# Varying a nanobody against a sorbose transporter subunit

The surface this nanobody covers on its target, PTS sorbose transporter subunit IIC, is mostly helical, with contributions from nearby loops and strands. All structures and binding effects described here are model predictions, not experimental findings.

Target sequence: MGEIVLVRVDDRLIHGQVMTKWSRGMNTNALFVVDNATAKDPFMKDIYTMSSSSSGMTIKVFSEDEVLDYWTKTNFEKFNAILLFKTIAAVDSVIEKGLPVKRLNLGGIAKKADSKFVIPTVAVKPADVELLKKLDEKGVDIFFQTVPDTKSVTFKDALKSL

Starting nanobody: QVQLVETGGGLVQPGGSLRLSCTASGFTYTDYSDHWVRQAPGKGLEWLSSIRSDGNTISYADSVKGRFTISRDNAKNTLYLQMNSLQPDDTAVYFCARVVLLEILNWGIYWGQGTQVTVSS

Backbone model:
Amino acid sequence: MGEIVLVRVDDRLIHGQVMTKWSRGMNTNALFVVDNATAKDPFMKDIYTMSSSSSGMTIKVFSEDEVLDYWTKTNFEKFNAILLFKTIAAVDSVIEKGLPVKRLNLGGIAKKADSKFVIPTVAVKPADVELLKKLDEKGVDIFFQTVPDTKSVTFKDALKSL
Amino acid sequence: QVQLVETGGGLVQPGGSLRLSCTASGFTYTDYSDHWVRQAPGKGLEWLSSIRSDGNTISYADSVKGRFTISRDNAKNTLYLQMNSLQPDDTAVYFCARVVLLEILNWGIYWGQGTQVTVSS
């Protein structure tokens, strides 16, 4: 029976050695990229899945509906997976539809005009803060951390400066 | 230091054929995939086809399936795209790209300069 080990938001999805560091530090054998546009992009799907055989890590690309269907029908088989999303809104969408998310990492969200940094790699808008409050009320453990070696900032601490 | 160079573009009549070439030089990595991508006037990039370095994993976009054939000559380090039954909407700049696996979950993407294909009656 599979497990959702971590859900991460990173607007660049897989880049640099970021996901290598996260996967190495956890009991994971899978990385599931969940993004509706990427799921329709054969070029990006080939790039992301090219690493699958070389690490013992299975990489799959799903739309939001596809990952929900896979969970509902199979409980991810035997995959202990990190799920990687581009946006907080996409995570909220799958949680609303019944995906059992326990922990949410915010690792990469680029600065925009109306956003504030929480950590150097993550800036959030007021609308993002409202979504995060909703998820926190549902019991999701929310934390800001770029890579495992850096300081983790809890959502409660982040709210002090937002 | 690494380079990809496309050749073989040109003007062709509807229904005609062209063979594009992409010669790679300076690459030392053995795990890679090669791709053909095109950009029609005023449009974004459209992925067409890929072949992995082992020669066994080949994929095509639905828009070109049955008309285009990707292949590679390892001795010449050259990627090919045989394009048949060309139509005016195949008019585009055609790029080759190589994706190299540097390490687990880390890759480099390299692009050629592109070659123009024009299909016009």

Numbering runs sequentially along each chain, without an antibody scheme. Every replacement is in the binder and is applied to the best design so far.

## Round 1: R52L

Q: Would R52L make a stronger or weaker binder?

A: Much weaker, by prediction. R52, in CDR2, forms a salt bridge with target D46 and rests against target M50. Leucine cannot pair with that charge, which may explain why no reliable binding arrangement emerges.

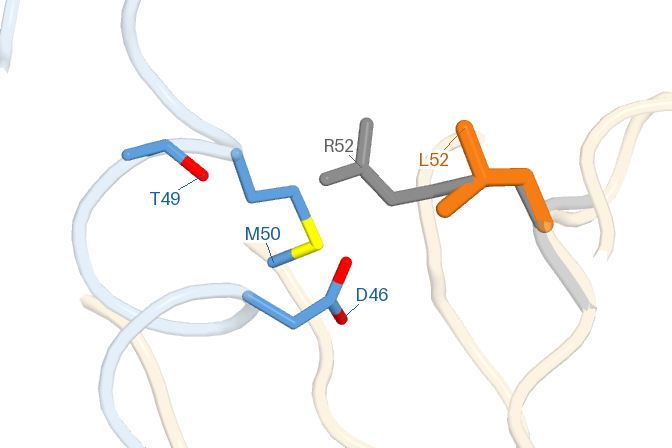
R52L overlaid on the earlier pose, with the old side chain gray, the new one orange and target D46, T49 and M50 blue. The close-ups each come from a single predicted structure, whose polar contacts are dashed; the description keeps to bonds found in a majority of the models.

## Round 2: R52T/L105H

Q: Does R52T/L105H at least match the best design so far?

A: No, it is predicted to fall far short. Besides removing the salt bridge, it puts a polar ring in CDR3 where L105 nestles among target I14, M19, L31 and I59. Either change could be responsible.

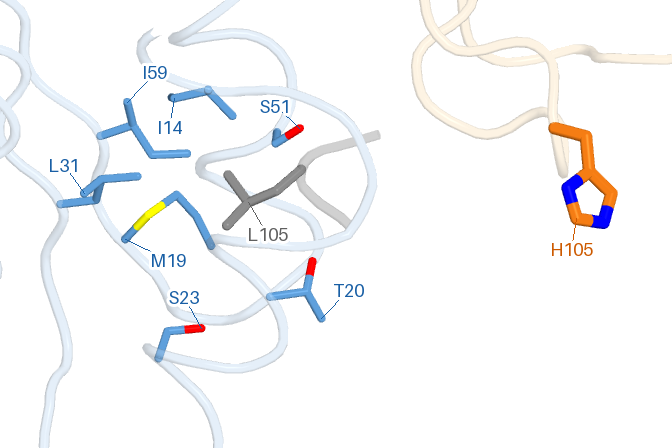
L105H on the earlier pose, near target I14, M19, L31 and I59.

## Round 3: R52E

Q: Suppose R52E is introduced. What happens to binding?

A: It is expected to weaken sharply. The variant has no dependable pose, but a negative glutamate would plausibly repel target D46, which arginine attracts.

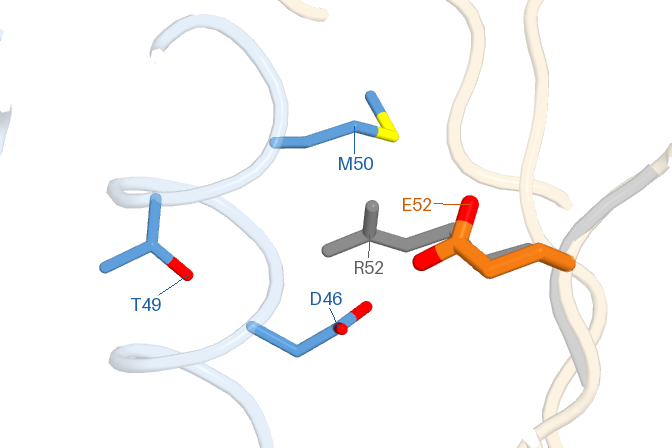
R52E on the earlier pose, beside target D46, T49 and M50.

## Round 4: S50D/R52S

Q: Which binds more strongly, S50D/R52S or the best design so far?

A: The existing design, by a wide computed margin. Binder S50, in CDR2, has no lasting target contact. Losing the R52 salt bridge may be explanation enough, though the added acid could also hurt.

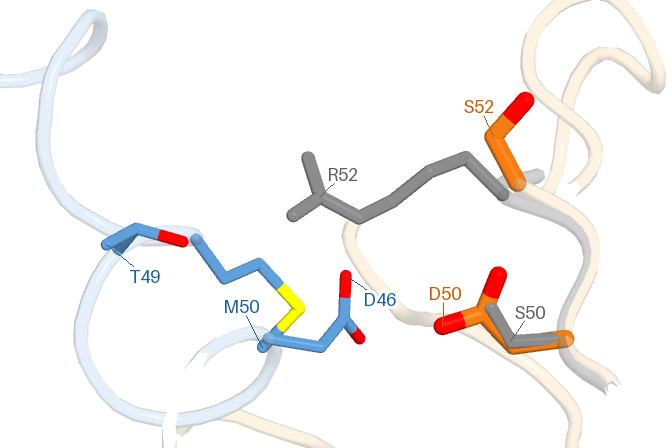
S50D/R52S on the earlier pose, with target D46, T49 and M50.

## Round 5: S33V/N106Y

Q: Does binding rise after S33V/N106Y?

A: No, predicted binding falls steeply. Valine cannot keep the hydrogen bond from S33, in CDR1, to target D46. Tyrosine adds bulk where N106, in CDR3, grazes target Q17 and S51. The variant's placement is uncertain, and the two effects cannot be separated.

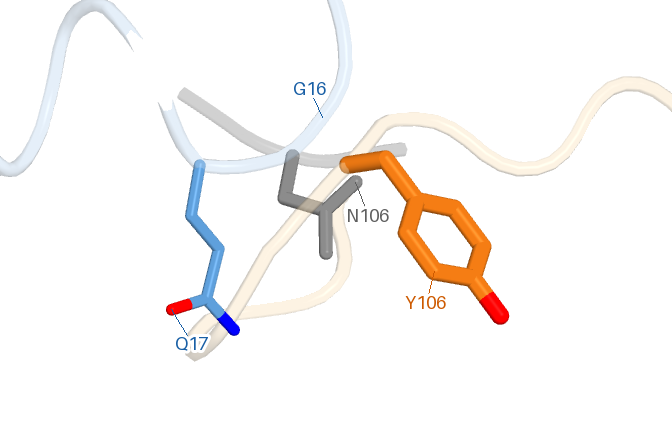
N106Y on the earlier pose, near target G16 and Q17.

## Round 6: I104F/W107Y

Q: Would you call I104F/W107Y a stronger or weaker binder?

A: Stronger, in the model. In CDR3, I104 leans only on target S55, whereas the larger F104 also reaches T20, S51, M57 and I59, and its backbone hydrogen-bonds to T20. Y107 loses tryptophan's contact with target I14 but adds hydrogen bonds to S51 and the backbone of I47 and Y48. Either replacement could help, and both carry forward.

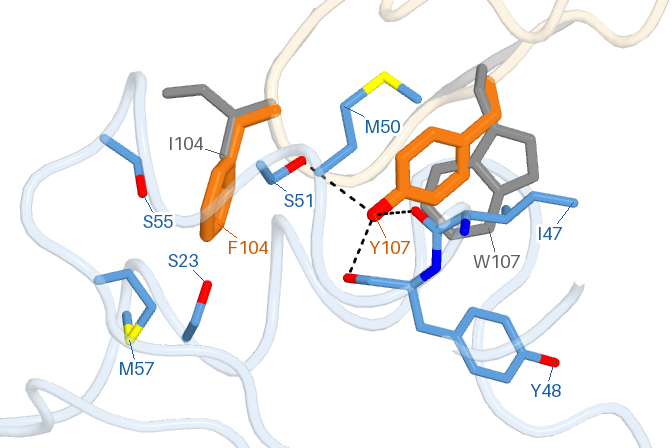
I104F/W107Y with target I47, Y48, S51, S55 and M57.

## Round 7: H35R/R52S

Q: Is H35R/R52S at least as good as the best design so far?

A: No, its predicted binding is far weaker. H35, in CDR1, sits against target F43 and hydrogen-bonds to target D46. Changing it along with R52 disturbs two partners of that aspartate, a likely reason the variant finds no convincing fit.

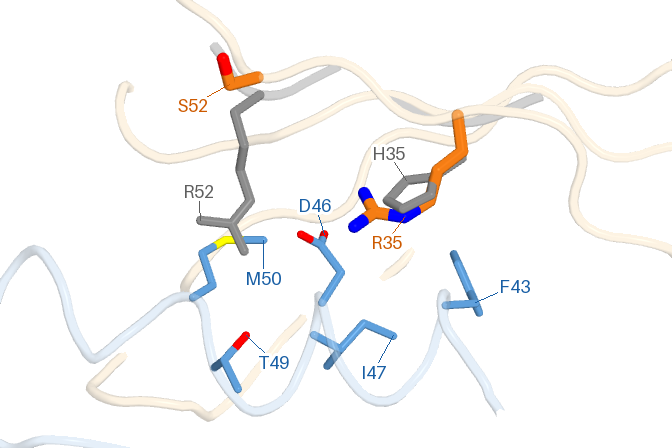
H35R/R52S on the earlier pose, near target F43, D46 and M50.

## Round 8: N106Q/Y107W

Q: What happens to binding if N106Q/Y107W goes in?

A: It is predicted to improve. The restored W107 keeps a hydrogen bond to the backbone of target I47 and covers M50 as well as I47 and Y48. Q106 only brushes target Q17. The broader ring may outweigh tyrosine's extra hydrogen bonds, but neither replacement is isolated here. Both are kept.

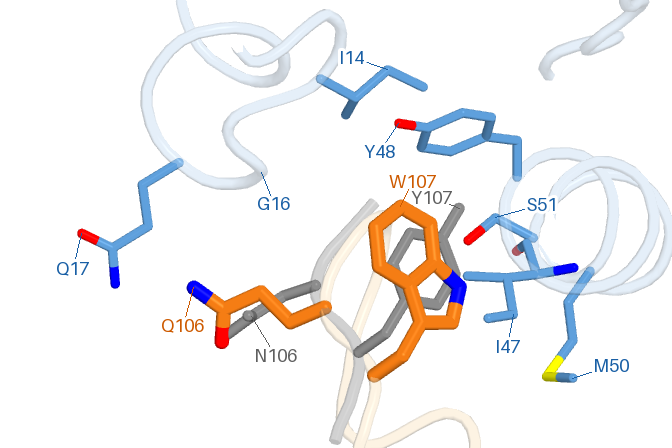
N106Q/Y107W with target Q17, I47, Y48 and M50.

## Round 9: Q106N/W107F

Q: How does Q106N/W107F rank against the best design so far?

A: Far below it in modelled binding. F107 still meets target I47 and M50 but loses Y48 and the backbone hydrogen bond, while N106 makes no consistent contact. Elsewhere, binder L101 leaves target M50 and binder L105 gains target I59.

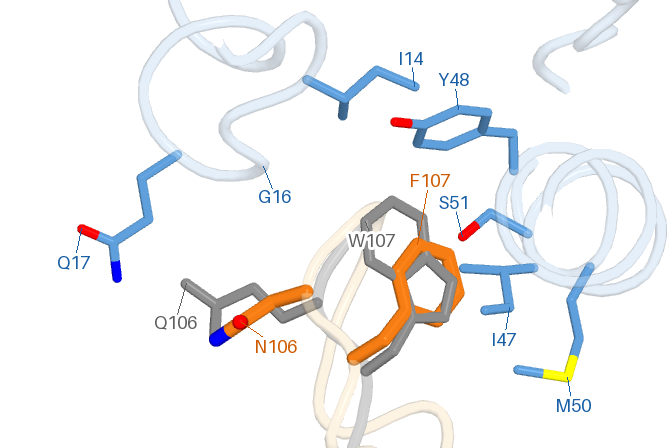
Q106N/W107F with target Q17, I47, Y48 and M50.

## Round 10: R52N/L105F

Q: Does R52N/L105F raise binding?

A: No, computed binding drops heavily. R52 now engages target D46 and T49, probably beyond the reach of a short, neutral asparagine. Phenylalanine may also crowd L105's niche among target I14, G16, M19 and L31, though no trustworthy pose confirms this.

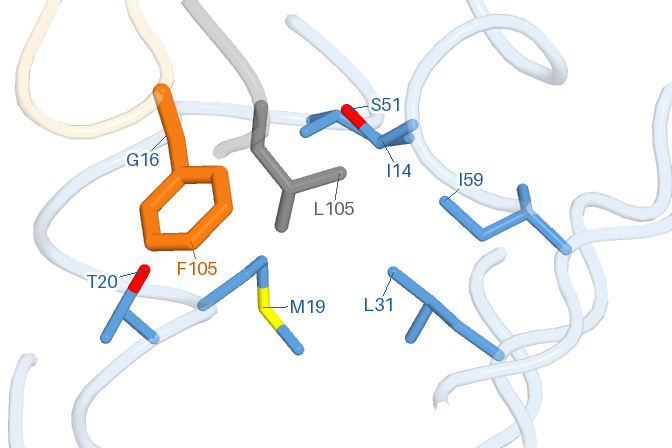
L105F on the earlier pose, among target I14, G16, M19 and L31.

## Round 11: R52M/V99K

Q: Is the binder stronger or weaker with R52M/V99K?

A: Far weaker, the model predicts. Methionine removes the charge facing target D46, while lysine adds one where V99, in CDR3, lies against target F43, I47 and M50. Burying a charge among such oily side chains is usually costly.

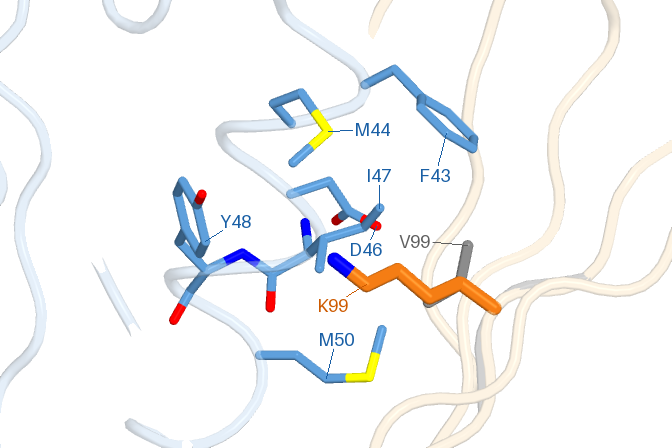
V99K on the earlier pose, facing target F43, I47 and M50.

## Round 12: L101S

Q: Does L101S clear the bar set by the best design so far?

A: No, it is predicted to fall short. L101, in CDR3, presses against target M50 and S51, which the small serine merely skims. Lost hydrophobic packing is the likely cost.

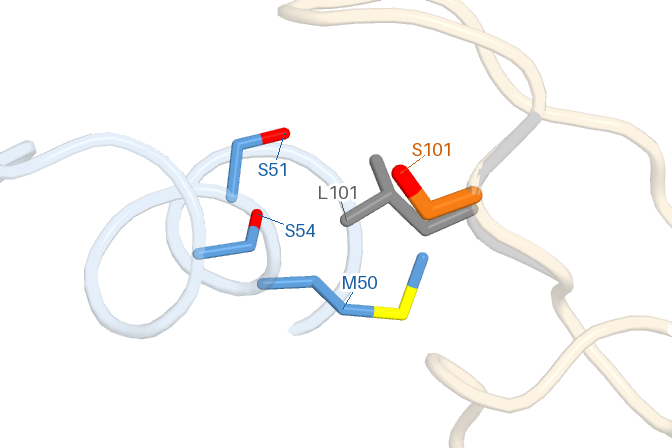
L101S beside target M50, S51 and S54.

## Round 13: W107F

Q: Suppose W107F is made alone. What becomes of binding?

A: It is expected to weaken greatly, with no settled pose. Unlike tryptophan and tyrosine, phenylalanine has no side-chain donor for the backbone of target I47. That may matter, though tryptophan does not make this bond in every model. W107F alone could thus account for round 9.

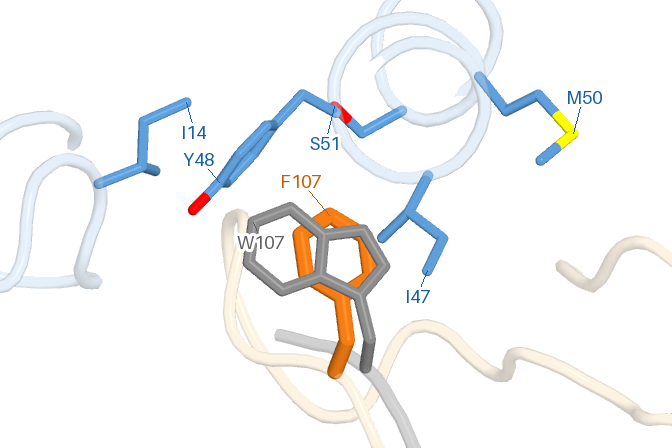
W107F with target I14, I47, Y48 and M50.

## Round 14: E103Q/L105R

Q: Which binds more tightly, E103Q/L105R or the best design so far?

A: The existing design is predicted to bind far more tightly. E103, in CDR3, hardly meets target S51, so suspicion falls on putting arginine in L105's hydrophobic niche. The paired change leaves that unproven.

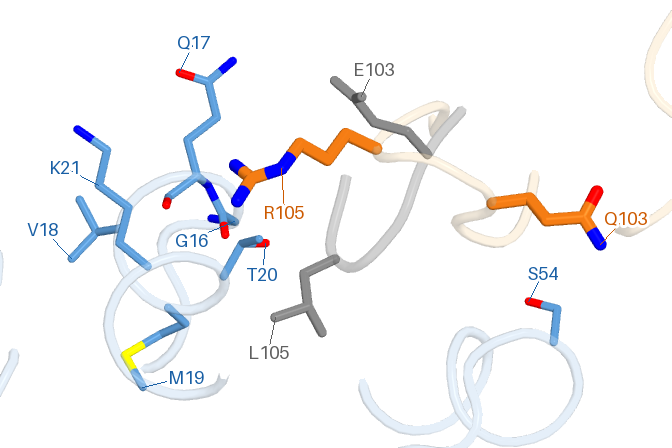
E103Q/L105R on the earlier pose, near target G16, Q17, M19 and T20.

## Round 15: S33R

Q: Does binding go up with S33R?

A: Yes, predicted binding rises. Serine offers target D46 a hydrogen bond, whereas arginine forms a salt bridge with it, bonds to its backbone and lies along target M50. Binder R52 gives up its own salt bridge and its bond to target T49, suggesting that R33 takes over the charge pairing. Binder Q106 also gains a hydrogen bond to the backbone of target G16, which binder L105 no longer touches. S33R is kept.

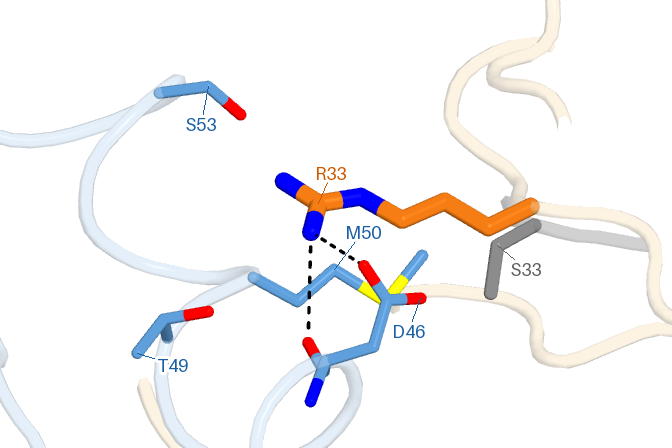
S33R with target D46, T49, M50 and S53.

## Round 16: L101V/F104S

Q: Would L101V/F104S give a stronger or weaker binder?

A: Much weaker, as modelled. V101 retains target M50 but loses S51. S104 hydrogen-bonds to target T20 but abandons S51, S55 and M57. Neighbouring contacts shift too, with binder L105 and Q106 losing their hydrogen bonds. The new polar contacts apparently cannot repay these losses.

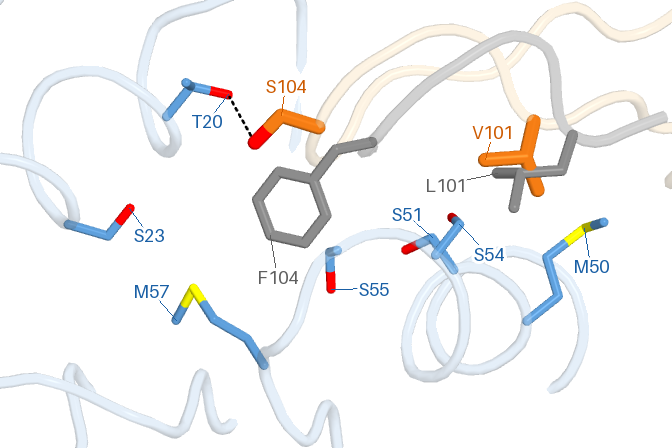
L101V/F104S with target T20, M50, S51, S55 and M57.

## What this target wants

The best design overall is that of round 15, which differs from the start by S33R/I104F/N106Q. It is predicted to bind far better than the start, with moderate confidence in the modelled interface.

Final sequence: QVQLVETGGGLVQPGGSLRLSCTASGFTYTDYRDHWVRQAPGKGLEWLSSIRSDGNTISYADSVKGRFTISRDNAKNTLYLQMNSLQPDDTAVYFCARVVLLEFLQWGIYWGQGTQVTVSS

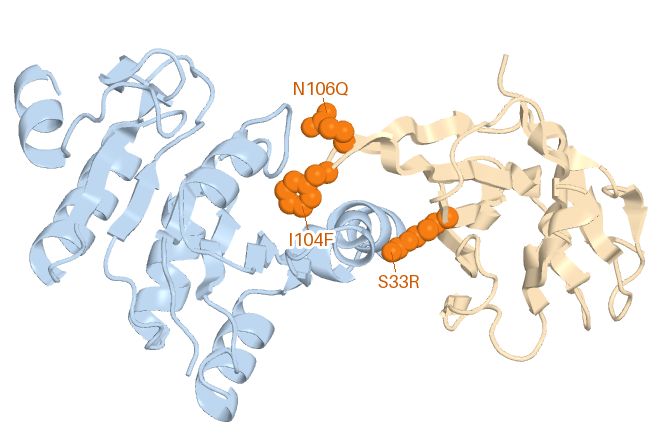
The final complex, with the target pale blue, the binder pale orange and the S33R/I104F/N106Q side chains as orange spheres.

The predictions favor a positive charge beside target D46, supplied by binder R33 and supported by a hydrogen bond from H35. Every variant replacing binder R52 fares much worse, although none of them has R33.

Around that charge pair, they favor hydrophobic cover. Binder V99, L101, W107 and I109, with framework W47 and W111, line the target's helical stretch from P42 to S51. Binder F104 spreads an aromatic ring over target T20, S55 and M57, while binder L105 meets target I14 and M19 and binder Q106 offers an amide to target G16.

The predictions argue against leaving target D46 without a positive partner, shrinking binder L101 to serine or putting phenylalanine at binder position 107. Charges at binder positions 99 and 105 and a small side chain at 104 also look unfavorable, though that evidence comes only from paired replacements.